# Substitutions in an antibody Fv against a Streptomyces phosphopantetheine attachment site

The target was a small Streptomyces protein, possibly one domain of a larger one, annotated as a phosphopantetheine attachment site. The antibody faced a partly hydrophobic helical surface bordered by loops and charged residues.

Target sequence: MTEDSVLKAVLAAVREVAPGAEISDDTALIAQRVIDSLSLLSLVSLLEKEFSVTIRDSEILPAHFESPLAVRAFLKSKGC

Starting Fv: VH: QVQLQESGPGLVKPSETLSLTCTVSGFSVSSDDWHWVRQAPGKGLEWLGVILKNGRTFYNTPFTSRLTISVDTSKNQFSLKLSSVTAADTAVYYCARLDRAVLDHWGQGTLVTVSS VL: EIVLTQSPDFQSVTPKEKVTITCRASQSISDSLHWYQQKPDQSPKLLIKHASTLESGIPSRFSGSGSGTDFTLTINSLEAEDAATYYCQQDFIFPFTFGQGTKLEIK

The two are predicted to dock like this:
Amino acid sequence: MTEDSVLKAVLAAVREVAPGAEISDDTALIAQRVIDSLSLLSLVSLLEKEFSVTIRDSEILPAHFESPLAVRAFLKSKGC
Amino acid sequence: QVQLQESGPGLVKPSETLSLTCTVSGFSVSSDDWHWVRQAPGKGLEWLGVILKNGRTFYNTPFTSRLTISVDTSKNQFSLKLSSVTAADTAVYYCARLDRAVLDHWGQGTLVTVSS
Amino acid sequence: EIVLTQSPDFQSVTPKEKVTITCRASQSISDSLHWYQQKPDQSPKLLIKHASTLESGIPSRFSGSGSGTDFTLTINSLEAEDAATYYCQQDFIFPFTFGQGTKLEIK
């Protein structure tokens, strides 16, 4: 993959829920409070729309959303 | 200054739908995320769910089949409907707003009694 | 879901004493633990956010500490107006949950 379109979409979604935050591929989104619990739910909603997937309530886990790379890995596991 | 006020019937019959409205003053209902929390008499607090500003809802697990939260932008209100109620649903119901991801703006609460 | 267990359930305390209330999470929630005060017939009121940050307007006799699974709310010199029920709440993992509450009464 010369360009990672899933990761780019993830970074854009994170920037939408956390405007003005400096983020990179491995930014600790939860540990550094770039996103909080409510912005996490907003991020889930954005990702569902962007990728046309359903993220079940049981899948909303910190391990899946701890960094943009973790989010990308989770989305790939959903078939994105 | 944001103010939240719950309203609705104080008495609901078993098996019917509990319906409450939260009127928002001093802020647009479409610009934030809104929560419902309840407290059975003499018991602790129970988070019910949230409606995000984009309309997406998230409900606590026991309520996923019975709970609906919605927004009416023309009235600057958001609402709770809880279907198929039993006596276990007797509680004080609070609407709430977050400030920076914590529940720091609460309505005054309204008691709903489920009784025949 | 994350279970929050408070201790004690109830405590009768003398004014000016130091009071400690604990909240234990069933798994690590980092510092995503908040404390509320609820007086009889009133809505809950936020005291402490993110384990240790005092909410604006809350008296400095209130403090919070902890991270991970073990959290403490401290009232350094109890006043009569502090008679209330105290709840911890986590928002680290969906769904959001509250502790069962700790009721403080004045002797």

All structures and binding effects here were computed, and experiments would be needed to confirm them. H: and L: mark the binder's heavy and light chains, each numbered sequentially; unprefixed residues belong to the target. Each candidate was built on and compared with the template, the best design at that point, and substitutions were carried forward only where stated.

## H:L98W and L:D31G

H:L98 in CDR-H3 rested against L38, while L:D31 in CDR-L1 formed a salt bridge with R33. With tryptophan and glycine in their places, the candidate was predicted to underperform the template by a wide margin. No reliable pose emerged. Crowding near L38 and loss of the charge pair were both plausible causes, but they could not be separated.

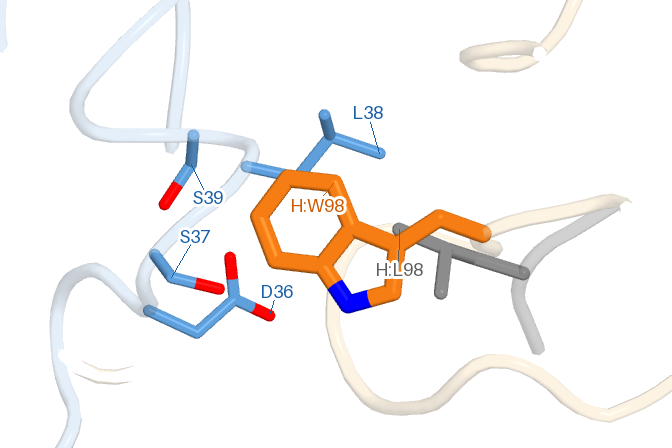
H:L98W laid onto the earlier design's pose, with the old side chain gray, the new one orange and target residues D36, S37, L38 and S39 blue. These views use one predicted model apiece and draw its polar contacts as dashes; some don't hold up in repeat predictions, and the text doesn't count them.

## H:F58Y

H:F58Y added a hydroxyl to a CDR-H2 ring that contacted L41, V44 and I60. With this substitution in place, the Fv was expected to bind more loosely. Its placement became uncertain. The longer, polar-tipped ring may have fitted poorly against that hydrophobic patch.

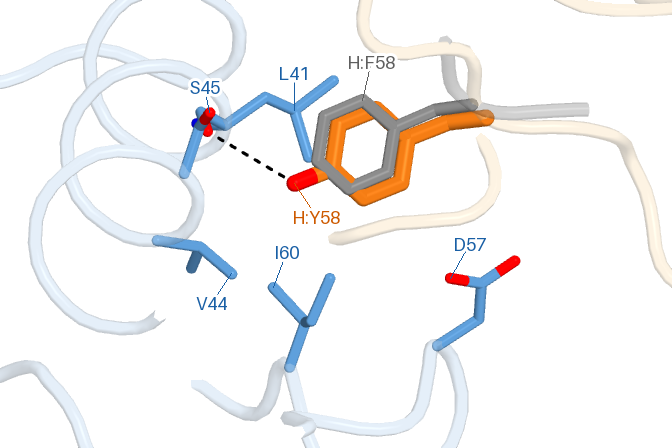
H:F58Y beside L41, V44, S45, D57 and I60.

## H:V50M

Methionine replaced H:V50, a CDR-H2 residue that only grazed L38 and L41. Predicted binding after the change was reduced. The methionine settled against both leucines, but H:L52 lost its contact with L41, suggesting that the new packing came at a neighbor's expense.

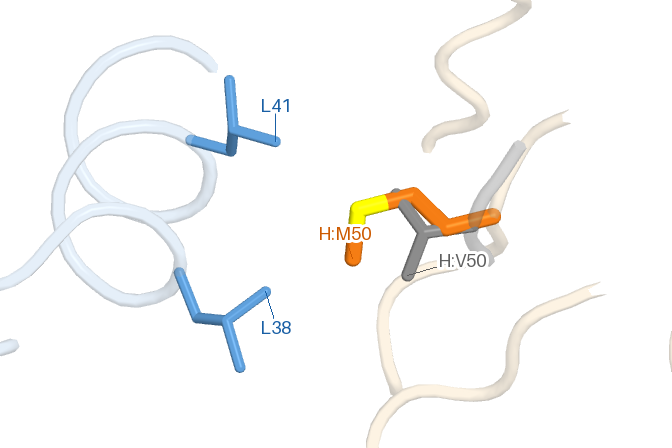
H:V50M with target leucines L38 and L41.

## H:F58E

This candidate put glutamate where H:F58 met L41, V44 and I60. The complex was predicted to form far less readily, and no dependable arrangement was found. A carboxylate would probably be costly to bury among those side chains, especially with the acidic D57 nearby.

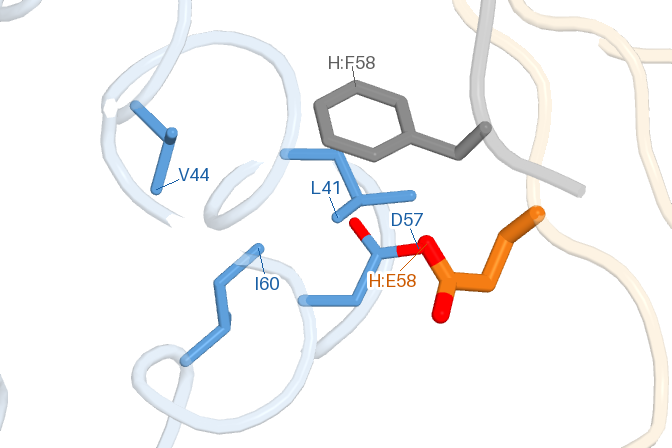
H:F58E near L41, V44, D57 and I60.

## H:R56Y

H:R56 in CDR-H2 lay against S45 and paired with E48. The H:R56Y variant showed essentially unchanged computed binding, so arginine stayed. Tyrosine covered L41, V44 and S45, H:F58 shifted from V44 to D57, and L:F94 left D57 for S37 and L38. The added packing may have offset the lost salt bridge.

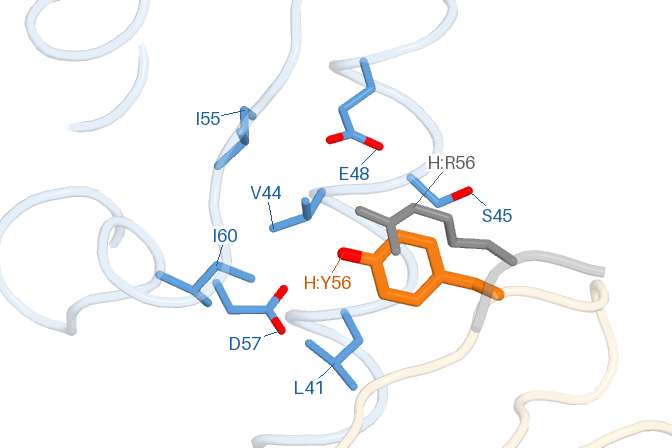
H:R56Y with nearby target residues, including L41, V44, S45 and E48.

## H:R56H and H:F58I

Histidine replaced the arginine contacting S45 and E48, and isoleucine replaced the ring over L41, V44 and I60. In the predictions, this candidate fell far behind the template. It lacked a trustworthy pose. Disturbing a salt bridge and adjacent packing together may have been too much, though neither substitution could be singled out.

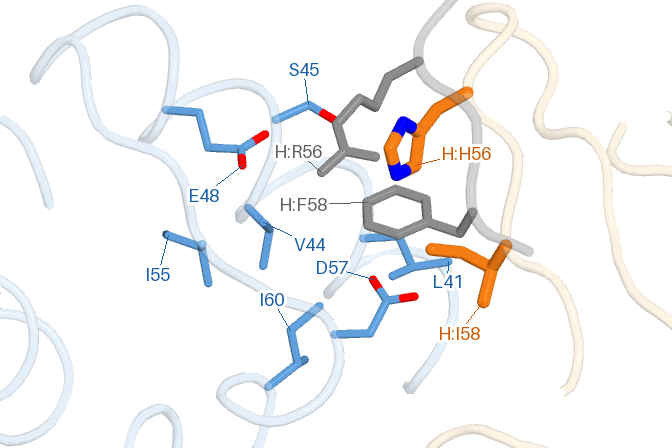
H:R56H and H:F58I facing L41, V44, S45, E48, D57 and I60.

## H:F58S

H:F58S swapped the ring on L41, V44 and I60 for a small polar side chain. Once it was made, the Fv was expected to bind about as before, and the template kept phenylalanine. Serine scarcely reached L41, but H:R56 gained packing there and a hydrogen bond to S45, which perhaps compensated.

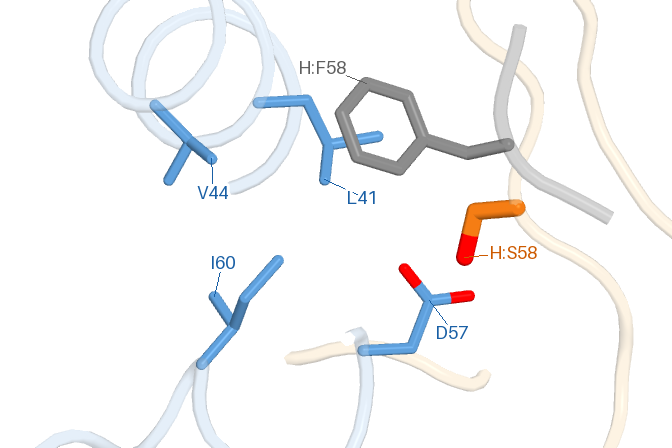
H:F58S opposite L41, V44, D57 and I60.

## H:L52F

H:L52 in CDR-H2, which leaned on L41, became phenylalanine. Modelled binding afterward was sharply reduced. The Fv could not be placed with confidence; a rigid ring may have needed more room than the helix face allowed.

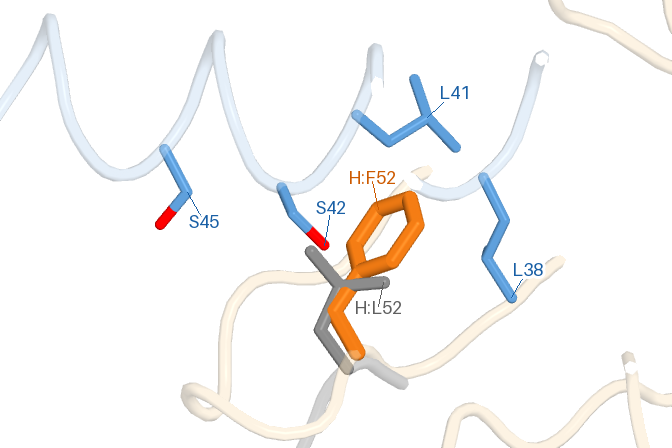
H:L52F superimposed on the earlier design's pose, near L38, L41, S42 and S45.

## L:F96D

Aspartate replaced L:F96, a CDR-L3 residue lying against S37. This complex was expected to form much less readily, and its geometry remained unresolved. The position commonly lies near the junction of the two variable domains, so exchanging a ring for a charge may have unsettled the binding surface itself.

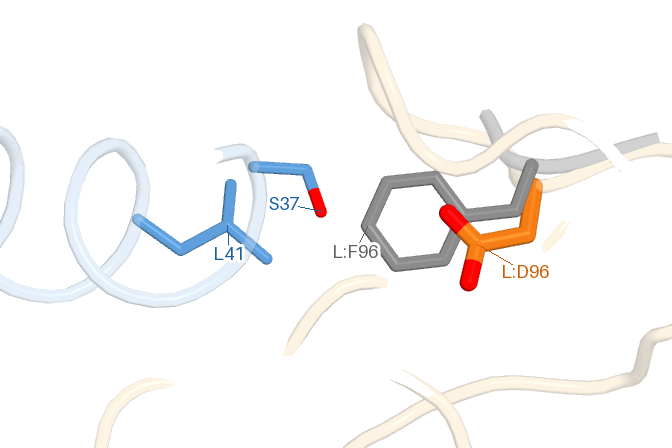
L:F96D overlaid on the earlier design's pose, with S37 and L41.

## H:L98S and L:D91S

Serines replaced H:L98, which touched L38, and L:D91 in CDR-L3, which held S37 through packing and two hydrogen bonds, one involving backbone. The variant showed better predicted binding and became the template.

H:S98 made little contact with L38, and L:S91 kept only the backbone hydrogen bond. Elsewhere, H:A101 reached L38, H:R56 gained a salt bridge to D57 while losing its packing on S45, and H:F58 moved from V44 to D57, which L:F94 released. Smaller side chains may have let the Fv settle differently, but their individual contributions were unknown.

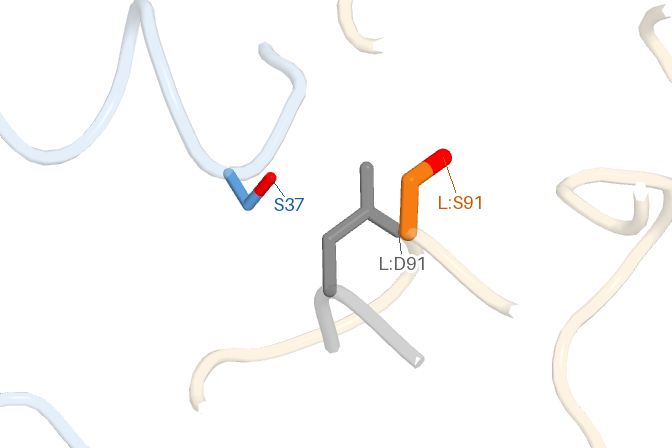
L:D91S next to target S37.

## H:R56H

H:R56 now touched L41, bridged to E48 and D57, and hydrogen-bonded to the I55 backbone. With histidine there, the candidate was predicted to perform far below the template. Of those contacts, only L41 survived, and added packing by H:D33, H:A101 and L:F92 did not make up the difference. Histidine, shorter and mostly neutral, probably could not serve the two acids.

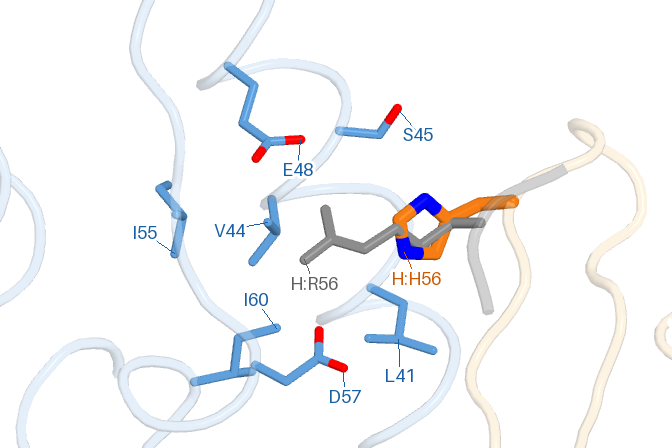
H:R56H among target residues including L41, E48, I55 and D57.

## L:F96V

In this template L:F96 merely brushed S37. Once valine took its place, the Fv was expected to bind far more loosely, and no convincing pose remained. So faint a contact did not explain the loss. As with aspartate, removing the ring may have deprived neighboring loops of support.

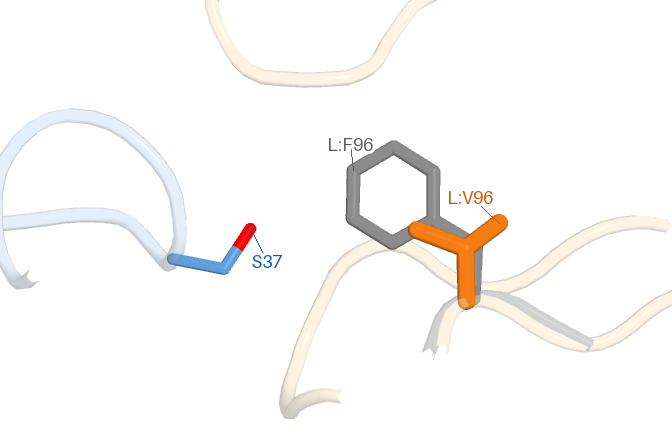
L:F96V placed on the earlier design's pose beside S37.

## H:H35E

H:H35 in CDR-H1, at the fringe of L38, was changed to glutamate. Computed binding after this substitution dropped steeply. There was no reliable pose to inspect, but a partly buried negative charge near a target leucine was a plausible liability.

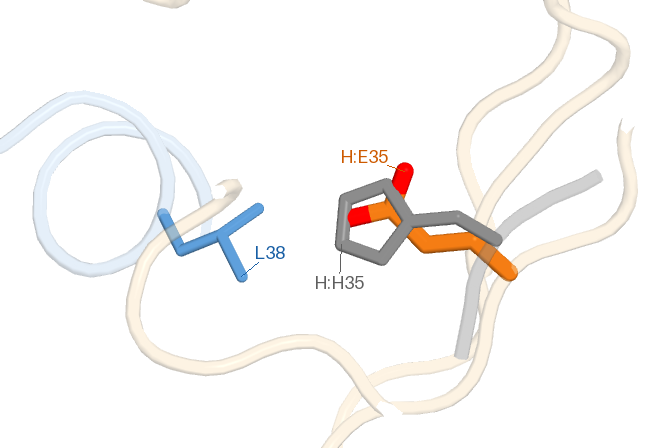
H:H35E alongside target L38.

## H:F58S in the H:S98, L:S91 background

Serine again replaced H:F58, which by now contacted L41, D57 and I60. The complex was predicted to form less readily. Serine hardly met L41, and H:R56 lost its bond to the I55 backbone, despite new packing elsewhere on D36 and L38. The ring may have helped position the arginine in this arrangement, which would explain why it had been dispensable earlier.

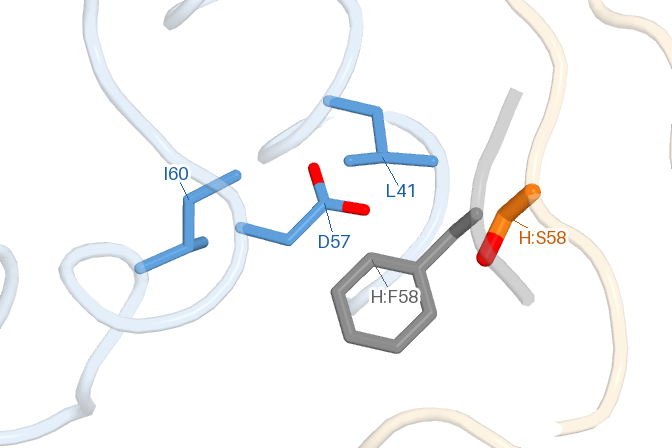
H:F58S with L41, D57 and I60.

## L:S30I

L:S30 in CDR-L1 only skimmed A31. The L:S30I variant showed stronger modelled binding and was carried forward. Isoleucine packed against A31, and H:D33 picked up L38. A larger nonpolar side chain probably covered the alanine's methyl group better than serine could.

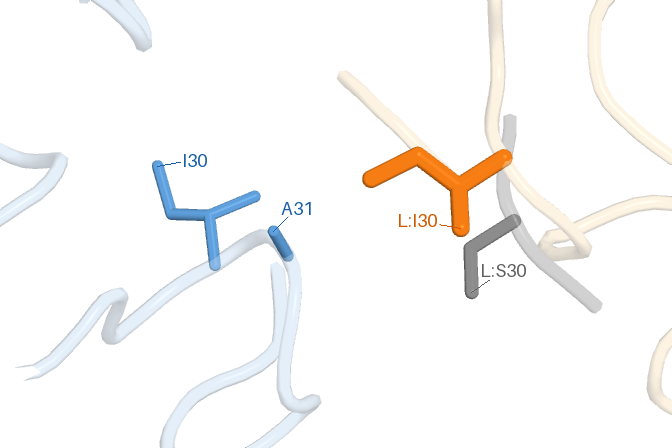
L:S30I near the target's own I30 and A31.

## L:F94W

Tryptophan replaced L:F94, which spanned S37, L38 and L41 from CDR-L3. On assessment, the candidate trailed the template badly in predicted binding. No well-defined complex resulted, possibly because the indole was too bulky for this closely packed spot.

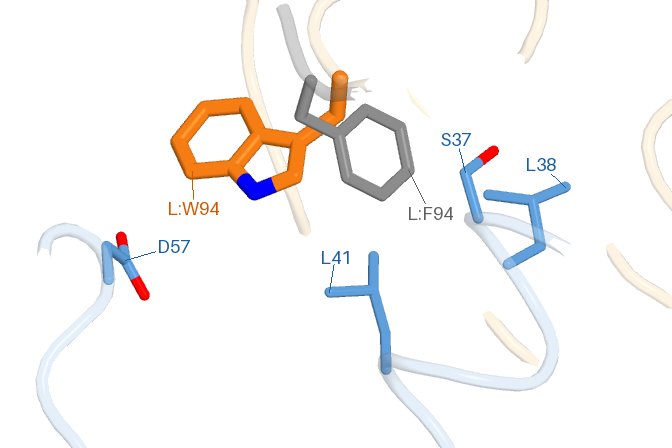
L:F94W beside S37, L38, L41 and D57.

## L:F94L

The same ring on S37, L38 and L41 was next exchanged for leucine. With that substitution, the Fv was expected to bind more tightly, and it became the template. Leucine retained L38 and L41 while giving up S37, and L:H50 gained a hydrogen bond to R33. Together with the tryptophan result, this suggested that a compact hydrophobe fitted better here.

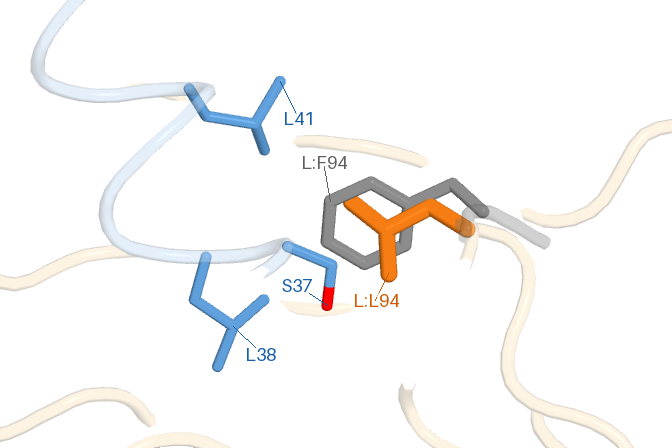
L:F94L facing S37, L38 and L41.

## H:L52W and L:H50Y

H:L52, resting on L38 and L41, became tryptophan, while L:H50 in CDR-L2, packed against and hydrogen-bonded to R33, became tyrosine. Predicted binding was greatly reduced. Neither new residue held a consistent target contact, H:R56 lost its bond to S45, H:F58 left L41 and H:A101 left D36. Excess bulk at H:52 would agree with H:L52F, although the tyrosine could also have contributed.

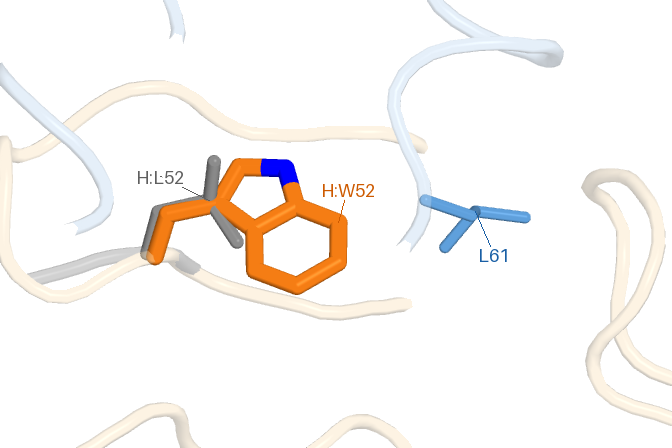
H:L52W with the old binder laid onto the new pose, showing target L61.

## The final design and what the target favored

The best design carried H:L98S, L:S30I, L:D91S and L:F94L. Its predicted binding was far better than that of the starting Fv, and its interface was confidently modelled.

Final Fv: VH: QVQLQESGPGLVKPSETLSLTCTVSGFSVSSDDWHWVRQAPGKGLEWLGVILKNGRTFYNTPFTSRLTISVDTSKNQFSLKLSSVTAADTAVYYCARSDRAVLDHWGQGTLVTVSS VL: EIVLTQSPDFQSVTPKEKVTITCRASQSIIDSLHWYQQKPDQSPKLLIKHASTLESGIPSRFSGSGSGTDFTLTINSLEAEDAATYYCQQSFILPFTFGQGTKLEIK

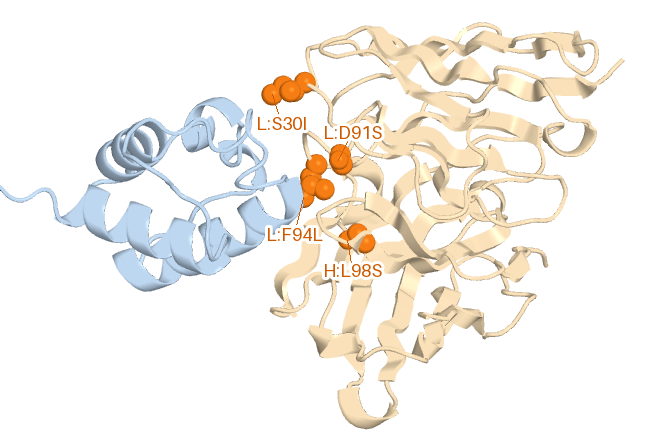
The final complex, with the target pale blue, the binder pale orange and side chains differing from the start as orange spheres.

The predictions favored moderately sized hydrophobes over L38 and L41: leucines at H:52 and L:94, supported by H:F58, H:A101 and L:F96. Nonpolar contacts extended outward, with L:I30 on A31, L:F92 on target I30 and P62, and L:I93 on P62.

Around that center, they favored complementary polar groups. H:R56 paired with E48 and D57 and bonded to S45, while L:D31 and L:H50 engaged R33. Serines at H:98 and L:91 were favored as a pair, with the backbone hydrogen bond to S37 preserved.

The predictions argued against extra bulk at H:50, H:52 and L:94, acidic substitutions at H:35, H:58 and L:96, tyrosine at H:58, and removal of the L:F96 ring. Once H:R56 reached both acids, they favored keeping that arginine and the neighboring H:F58 together.